The starting design is a nanobody that sits against its target, sulfiredoxin, using all three CDR loops and part of its framework. All structures and binding effects described here are computed predictions, not experimental findings.

Target: MSSDKLTSIHTAQIDEIHDVPLIVIRRPIPPVLDEVKVKSLMETYKTNPNQIPPIDVMWIKGSEGGNYYYSFGGCHRFEAVKRLKMEKIKCKLFQTSADDLLFYLGTKPDLK

Starting design: EVQLVESGGGLVQAGGSLRLSCVASGINFNMFAYAWYRQPPGNERDWVATILLRLTSYADSVKGRFTVSRDNAKNTLYLQMNSLEPEDTATYYCWDEANDIWGQGTLVTVSS

Structure prediction before any mutation:
Amino acid sequence: MSSDKLTSIHTAQIDEIHDVPLIVIRRPIPPVLDEVKVKSLMETYKTNPNQIPPIDVMWIKGSEGGNYYYSFGGCHRFEAVKRLKMEKIKCKLFQTSADDLLFYLGTKPDLK
Amino acid sequence: EVQLVESGGGLVQAGGSLRLSCVASGINFNMFAYAWYRQPPGNERDWVATILLRLTSYADSVKGRFTVSRDNAKNTLYLQMNSLEPEDTATYYCWDEANDIWGQGTLVTVSS
Repeated sequence: MSSDKLTSIHTAQIDEIHDVPLIVIRRPIPPVLDEVKVKSLMETYKTNPNQIPPIDVMWIKGSEGGNYYYSFGGCHRFEAVKRLKMEKIKCKLFQTSADDLLFYLGTKPDLK
Repeated sequence: EVQLVESGGGLVQAGGSLRLSCVASGINFNMFAYAWYRQPPGNERDWVATILLRLTSYADSVKGRFTVSRDNAKNTLYLQMNSLEPEDTATYYCWDEANDIWGQGTLVTVSS
């Protein structure tokens, strides 16, 4: 028996926010890093990580069901997490199609 | 370096509308993700809306009332706020996801 879904919870952050392994996140644009900002974020990740917004990630389902993750922002947050040797980073996922990558990459990768 | 300047805040009666603007300098607006956050008096900063290329997402509390958009020719992000409620009273901030940069904020006060 299905029940009515609850709509009272602001679950956009819960439904859209996931801890994603760094290794699966593709970042095609080279970062421009401010070292002071990176080091400040590294400290914040250690002491009060909930103050740091999740990074925005495009989530693409491939033609054969694969999952692909592309990040075009959050370069300081990503670098801070990487230097701290963390396995995962908090992400807000935006599901879309590979066609949107053509605009960013100049080519459409064959994502299966 | 990137600067974000918000404008358009002010005092409005409940049920009214405002349009906020965020002008970005030194950015290729076509390549960046942007968001609006708000900080009610005495509270933490809450996510409001995100625009990533042609994708948009909204907090449940503002869905159907707020619309985020952008004008790439003017390097400007907009937040159209309709059917304003006193609970929408906050300082509204523009967030540049790509560069991890906040604007200085614009105050919106919604009176009963």

Numbering runs sequentially along each chain, not by an antibody scheme. CDR1 lies against target Phe103 and Tyr104, while CDR2 covers target Phe94 on a strand and reaches the helix carrying target Asp100. CDR3 meets target Asp56, Gly74, His76 and Arg77.

## Mutant 1

Q: What do Leu55→Phe in CDR2 and Ile101→Phe in CDR3 do? Leu55 rests on target Phe94 and Thr96, while Ile101 grazes target Lys37.

A: The pair underperforms the starting design in silico and is dropped. No reliable pose emerges to explain why.

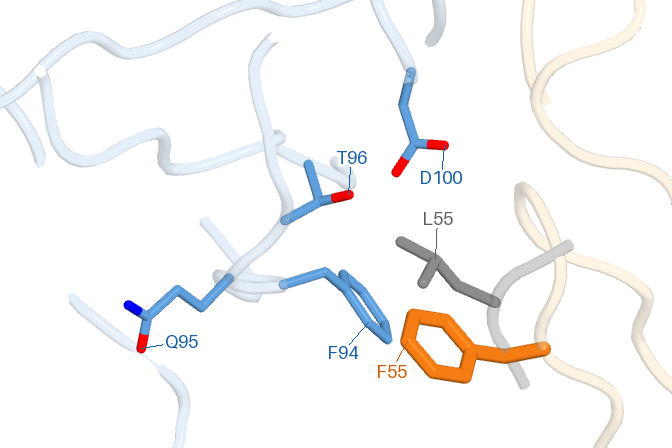
Leu55→Phe near target Phe94 and Thr96, with the old side chain gray, the new one orange and target residues blue. Here and below, any dashes link polar atoms that lie close in one sampled model; the text follows the consensus of the predictions, so the two can differ.

## Mutant 2

Q: How does Glu97→Asp in CDR3 fare? Glu97 forms a salt bridge with target Arg77 and hydrogen-bonds to the target backbone at Asp56 and Gly74, close to Asp56's like charge.

A: It is expected to enhance affinity greatly and becomes the running best. Asp97 keeps these bonds, and binder Phe32 gains contact with target Asp56, Met58 and Phe72, although binder Met31 stops packing against target Tyr104. The shorter acid may let CDR1 settle closer.

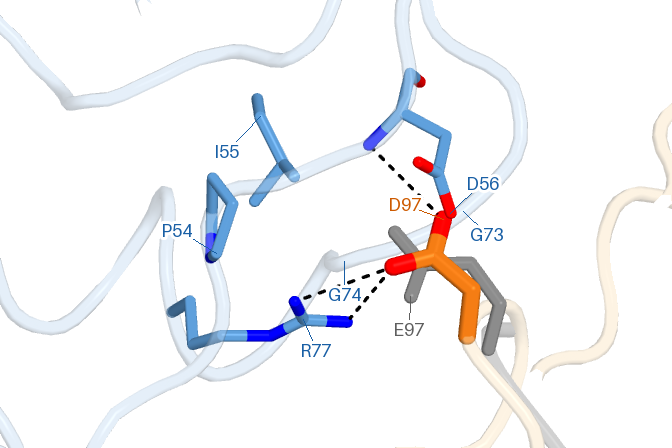
Glu97→Asp beside target Asp56, Gly74 and Arg77.

## Mutant 3

Q: What follows from Leu53→Thr in CDR2, where leucine touches target Met58, Asp100 and Tyr104?

A: The change is computed to be unfavorable, so leucine stays. Threonine touches target Phe103 and hydrogen-bonds to Tyr104, which apparently cannot replace leucine's longer nonpolar reach.

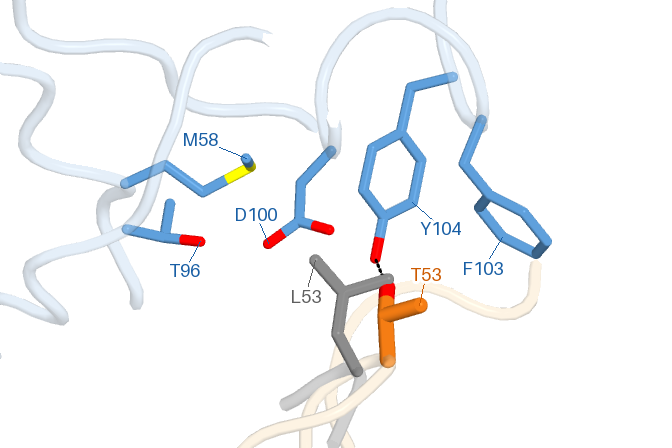
Leu53→Thr among target Met58, Asp100, Phe103 and Tyr104.

## Mutant 4

Q: Phe32 in CDR1 nestles among target Asp56, Met58, Phe72, Gly73 and Tyr104. What does Phe32→Leu do?

A: It is expected to reduce affinity sharply and is discarded. Leucine reaches only target Phe72 and Tyr104, suggesting that a broad ring fills this site better.

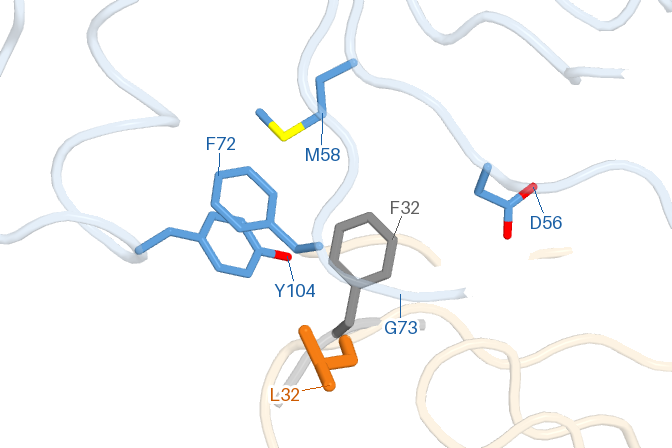
Phe32→Leu among target Met58, Phe72 and Tyr104.

## Mutant 5

Q: What about Arg54→Lys in CDR2 with Trp95→Val in CDR3? Arg54 forms a salt bridge with target Asp100, and Trp95 lies against target Pro53 and Arg77.

A: In silico, this mutant heavily underperforms the running best, which stands. Its pose is uncertain. Losing tryptophan's large surface may matter, but the two effects cannot be separated.

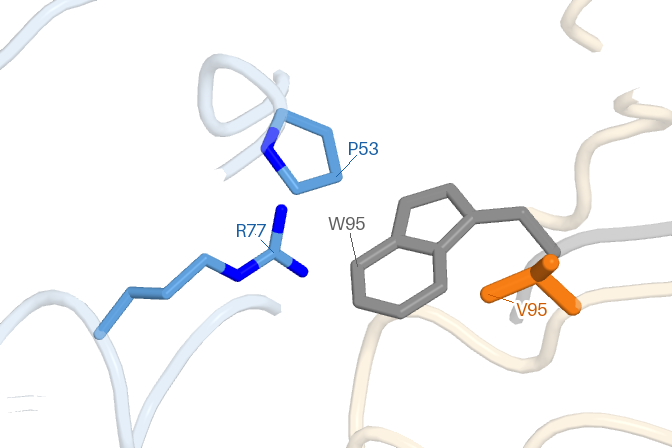
Trp95→Val beside target Pro53 and Arg77.

## Mutant 6

Q: How do Ser57→Gly in CDR2 and Asp97→Ser fare? Ser57 hydrogen-bonds to target Asp15 and touches Phe94, while Asp97 links target Asp56, Gly74 and Arg77.

A: The combination is computed to be strongly unfavorable and is dropped. No dependable pose results, though removing the charge that pairs with target Arg77 plausibly contributes.

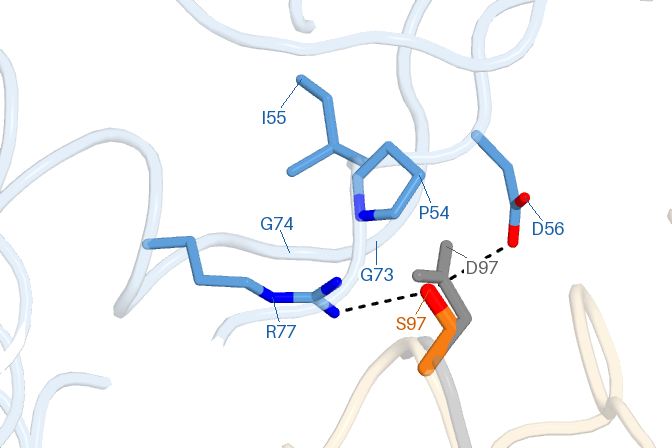
Asp97→Ser near target Asp56, Gly74 and Arg77.

## Mutant 7

Q: The binder's own Asp100, in CDR3, hydrogen-bonds to target Lys37 and His76 and forms a salt bridge with Arg77. What does Asp100→Trp do?

A: Tryptophan is expected to reduce affinity greatly, so aspartate stays. The mutant cannot be placed confidently, but a bulky neutral ring probably suits this positive, polar site poorly.

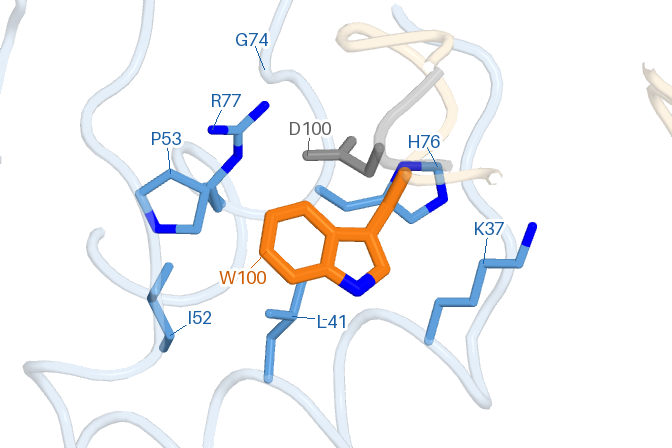
Binder Asp100→Trp near target Lys37, His76 and Arg77.

## Mutant 8

Q: What about binder Asp100→His, replacing the same acid beside target His76 and Arg77?

A: It too underperforms by a wide margin in silico and is set aside, with no trustworthy pose. Histidine is smaller than tryptophan, so the lost negative charge is the likelier shared cause.

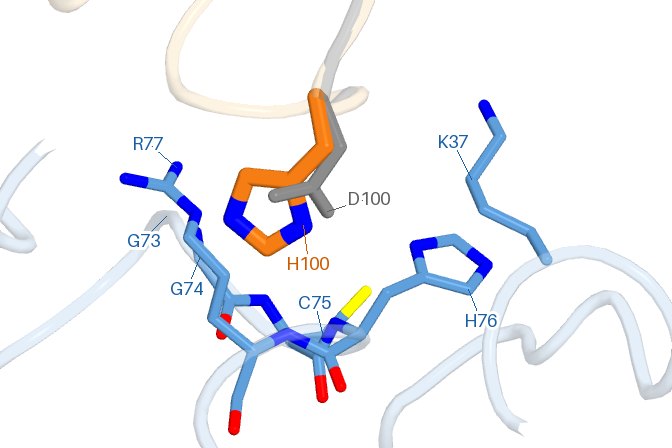
Binder Asp100→His, laid onto the earlier design's pose, near target His76 and Arg77.

## Mutant 9

Q: What comes of Ser57→Gln with Ile101→Trp? Ser57 contacts target Asp15 and Phe94, and Ile101 only brushes target Lys37.

A: The pair is computed to be unfavorable, and neither change is kept. Gln57 trades the hydrogen bond with target Asp15 for one to the backbone of target Leu93, while Trp101 remains peripheral. Binder Phe32 loses contact with target Asp56 and Met58, which may outweigh packing gained elsewhere.

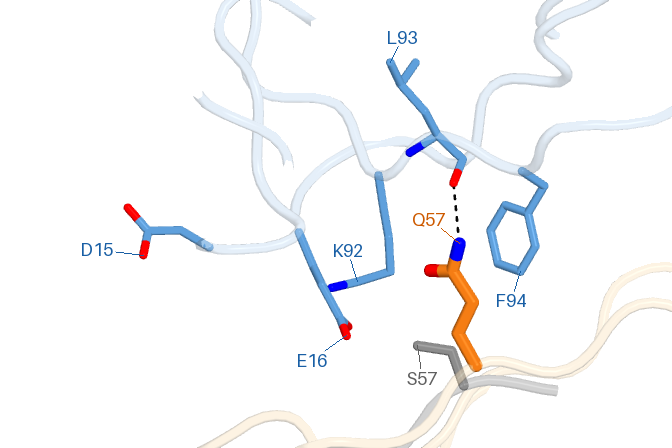
Ser57→Gln near target Asp15, Leu93 and Phe94.

## Mutant 10

Q: How do Asn30→Pro in CDR1 and binder Asp100→Glu fare? Asn30 touches target Phe103, and the aspartate engages target Lys37, Gly74, His76 and Arg77.

A: Together they outperform the running best in silico and are carried forward. Pro30 still touches target Phe103. Glu100 keeps the aspartate's contacts, adding packing against target Arg77 and a hydrogen bond to its backbone. A longer acid may better reach the backbone NH groups at the start of this helix, though proline could also help by stiffening CDR1.

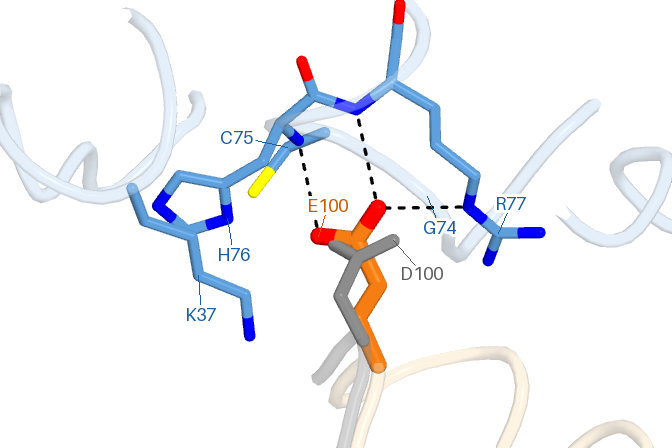
Binder Asp100→Glu beside target Gly74, His76 and Arg77.

## Mutant 11

Q: What do Phe32→Met and Ala33→Leu do in CDR1? Both original residues touch target Asp56, and Phe32 also meets target Met58, Phe72 and Tyr104.

A: They are expected to reduce affinity substantially and are dropped. Met32 contacts only target Phe103 and Tyr104, Leu33 hardly engages, and binder Asp97 loses its hydrogen bond to target Asp56. Ring loss and added bulk could both contribute.

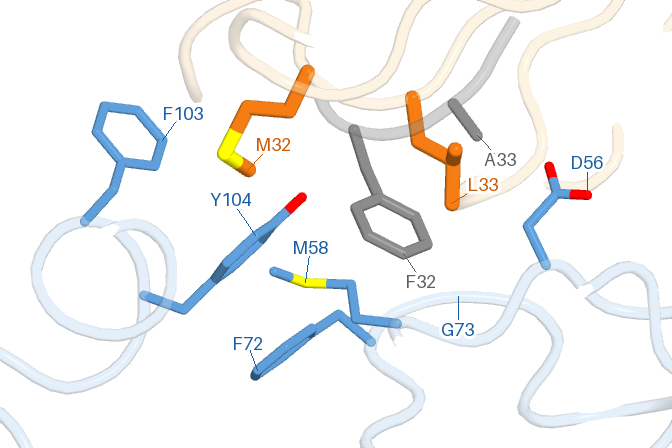
Phe32→Met and Ala33→Leu among target Asp56, Phe72, Phe103 and Tyr104.

## Mutant 12

Q: What happens with Ala33→Trp alone, where alanine sits against target Asp56?

A: The change is computed to be highly unfavorable, so alanine stays. Tryptophan contacts target Asp56 and Met58 and hydrogen-bonds to Tyr104, but the pose shifts and binder Phe32 loses target Asp56 and Met58. The new ring seems to compete with its neighbor for space.

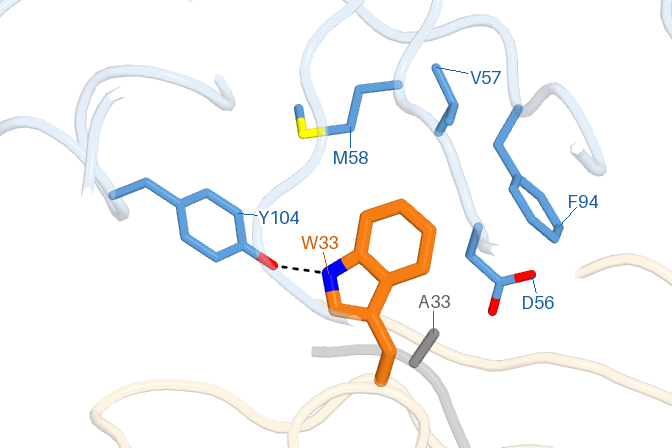
Ala33→Trp near target Asp56, Met58 and Tyr104.

## Mutant 13

Q: Binder Leu53 now rests on target Asp100 and Tyr104. How does Leu53→Val fare?

A: Valine underperforms in silico and is not kept. It touches target Asp100 but loses Tyr104. Like threonine, it branches near the backbone and is probably too short to match leucine's packing.

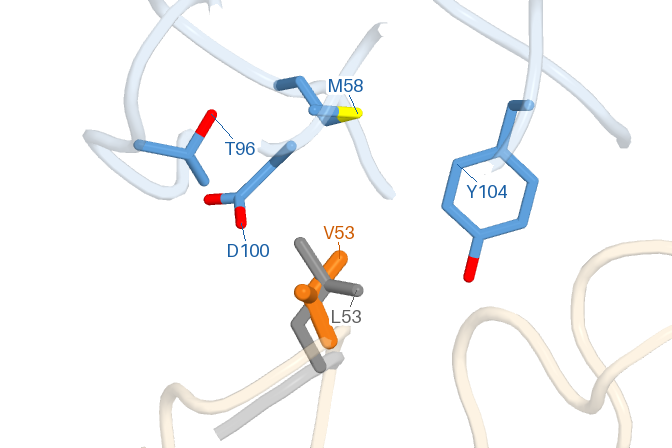
Leu53→Val beside target Asp100 and Tyr104.

## Mutant 14

Q: What about Thr50→Ile with Arg54→Ser in CDR2? Thr50 touches target Phe94, and Arg54 pairs with target Asp100.

A: This pair is expected to reduce affinity greatly and is discarded. Ile50 still meets target Phe94, whereas Ser54 merely grazes target Leu6. The lost salt bridge is the likelier cause, although neither change is tested alone.

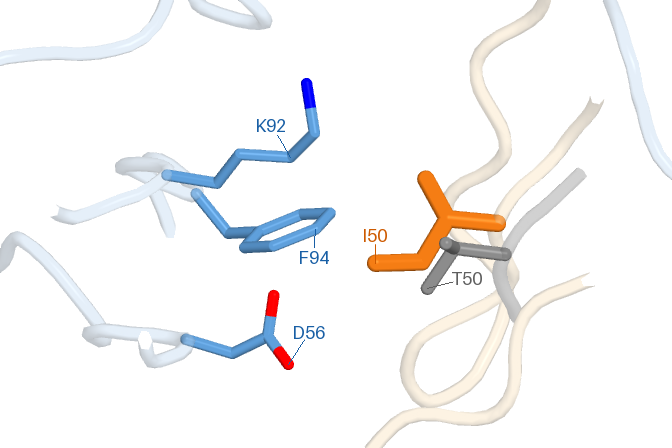
Thr50→Ile near target Asp56, Lys92 and Phe94.

## Mutant 15

Q: What does Phe32→Leu do now that the binder carries Pro30 and Glu100? Here the ring contacts target Asp56, Met58, Phe72 and Tyr104.

A: Leucine is again computed to be unfavorable, though less severely, and the running best stands. Leu32 makes no lasting target contact, supporting the idea that this site prefers a ring.

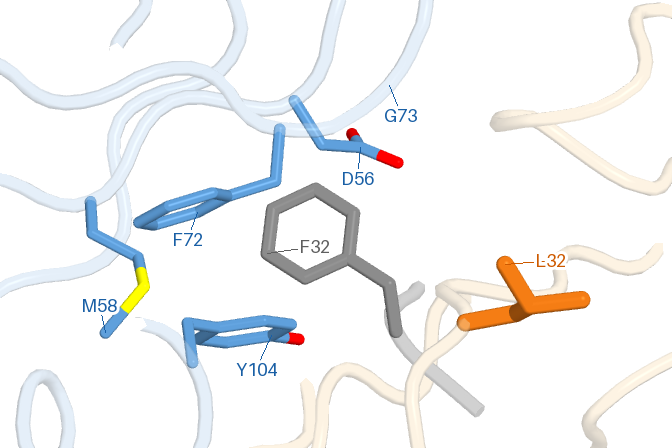
Phe32→Leu near target Asp56, Met58, Phe72 and Tyr104.

## Mutant 16

Q: How do Phe32→Tyr and, in CDR3, Ala98→Tyr fare? Phe32 lies among target Asp56, Met58, Phe72 and Tyr104, while Ala98 skims target Phe72, Gly73 and Gly74.

A: The pair is expected to enhance affinity and becomes the running best. Tyr32 keeps most of the ring's packing, reaches target Gly73 and hydrogen-bonds to the backbone of target Asp56. Tyr98 covers target Phe72 and Gly73. The new bond, the added packing or both may be responsible.

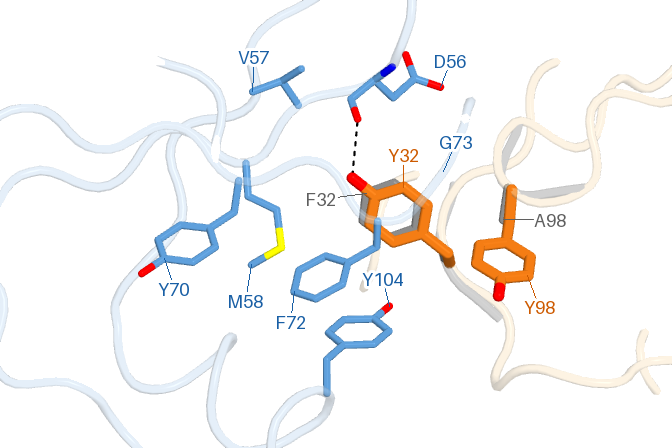
Phe32→Tyr and Ala98→Tyr among target Asp56, Met58, Phe72 and Gly73.

## The final design

Mutant 16 is the overall best and far outperforms the start in silico. It carries Asn30→Pro, Phe32→Tyr, Glu97→Asp, Ala98→Tyr and Asp100→Glu.

Final design: EVQLVESGGGLVQAGGSLRLSCVASGINFPMYAYAWYRQPPGNERDWVATILLRLTSYADSVKGRFTVSRDNAKNTLYLQMNSLEPEDTATYYCWDDYNEIWGQGTLVTVSS

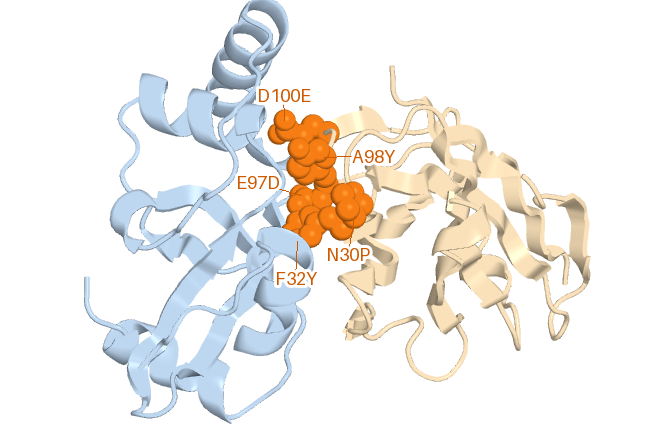
The final complex, with the target pale blue, the binder pale orange and side chains that differ from the start as orange spheres.

## What the target wants

The predictions favor acids in CDR3 around target His76 and Arg77, with a short aspartate at binder position 97 and glutamate at 100. They also favor an aromatic ring at binder position 32, amid target Met58, Phe72 and Tyr104, with a small neighbor at 33. Binder Glu100 is supported only together with Pro30, and Tyr32 only together with Tyr98.

The favored binder keeps Leu53 against target Tyr104, Arg54 paired with target Asp100, Trp95 over target Pro53 and Arg77, and CDR2 packed around target Phe94, although the evidence for Arg54 and Trp95 comes from paired changes. The predictions argue against neutralizing the CDR3 acids, removing the ring at 32, enlarging Ala33 or shortening Leu53.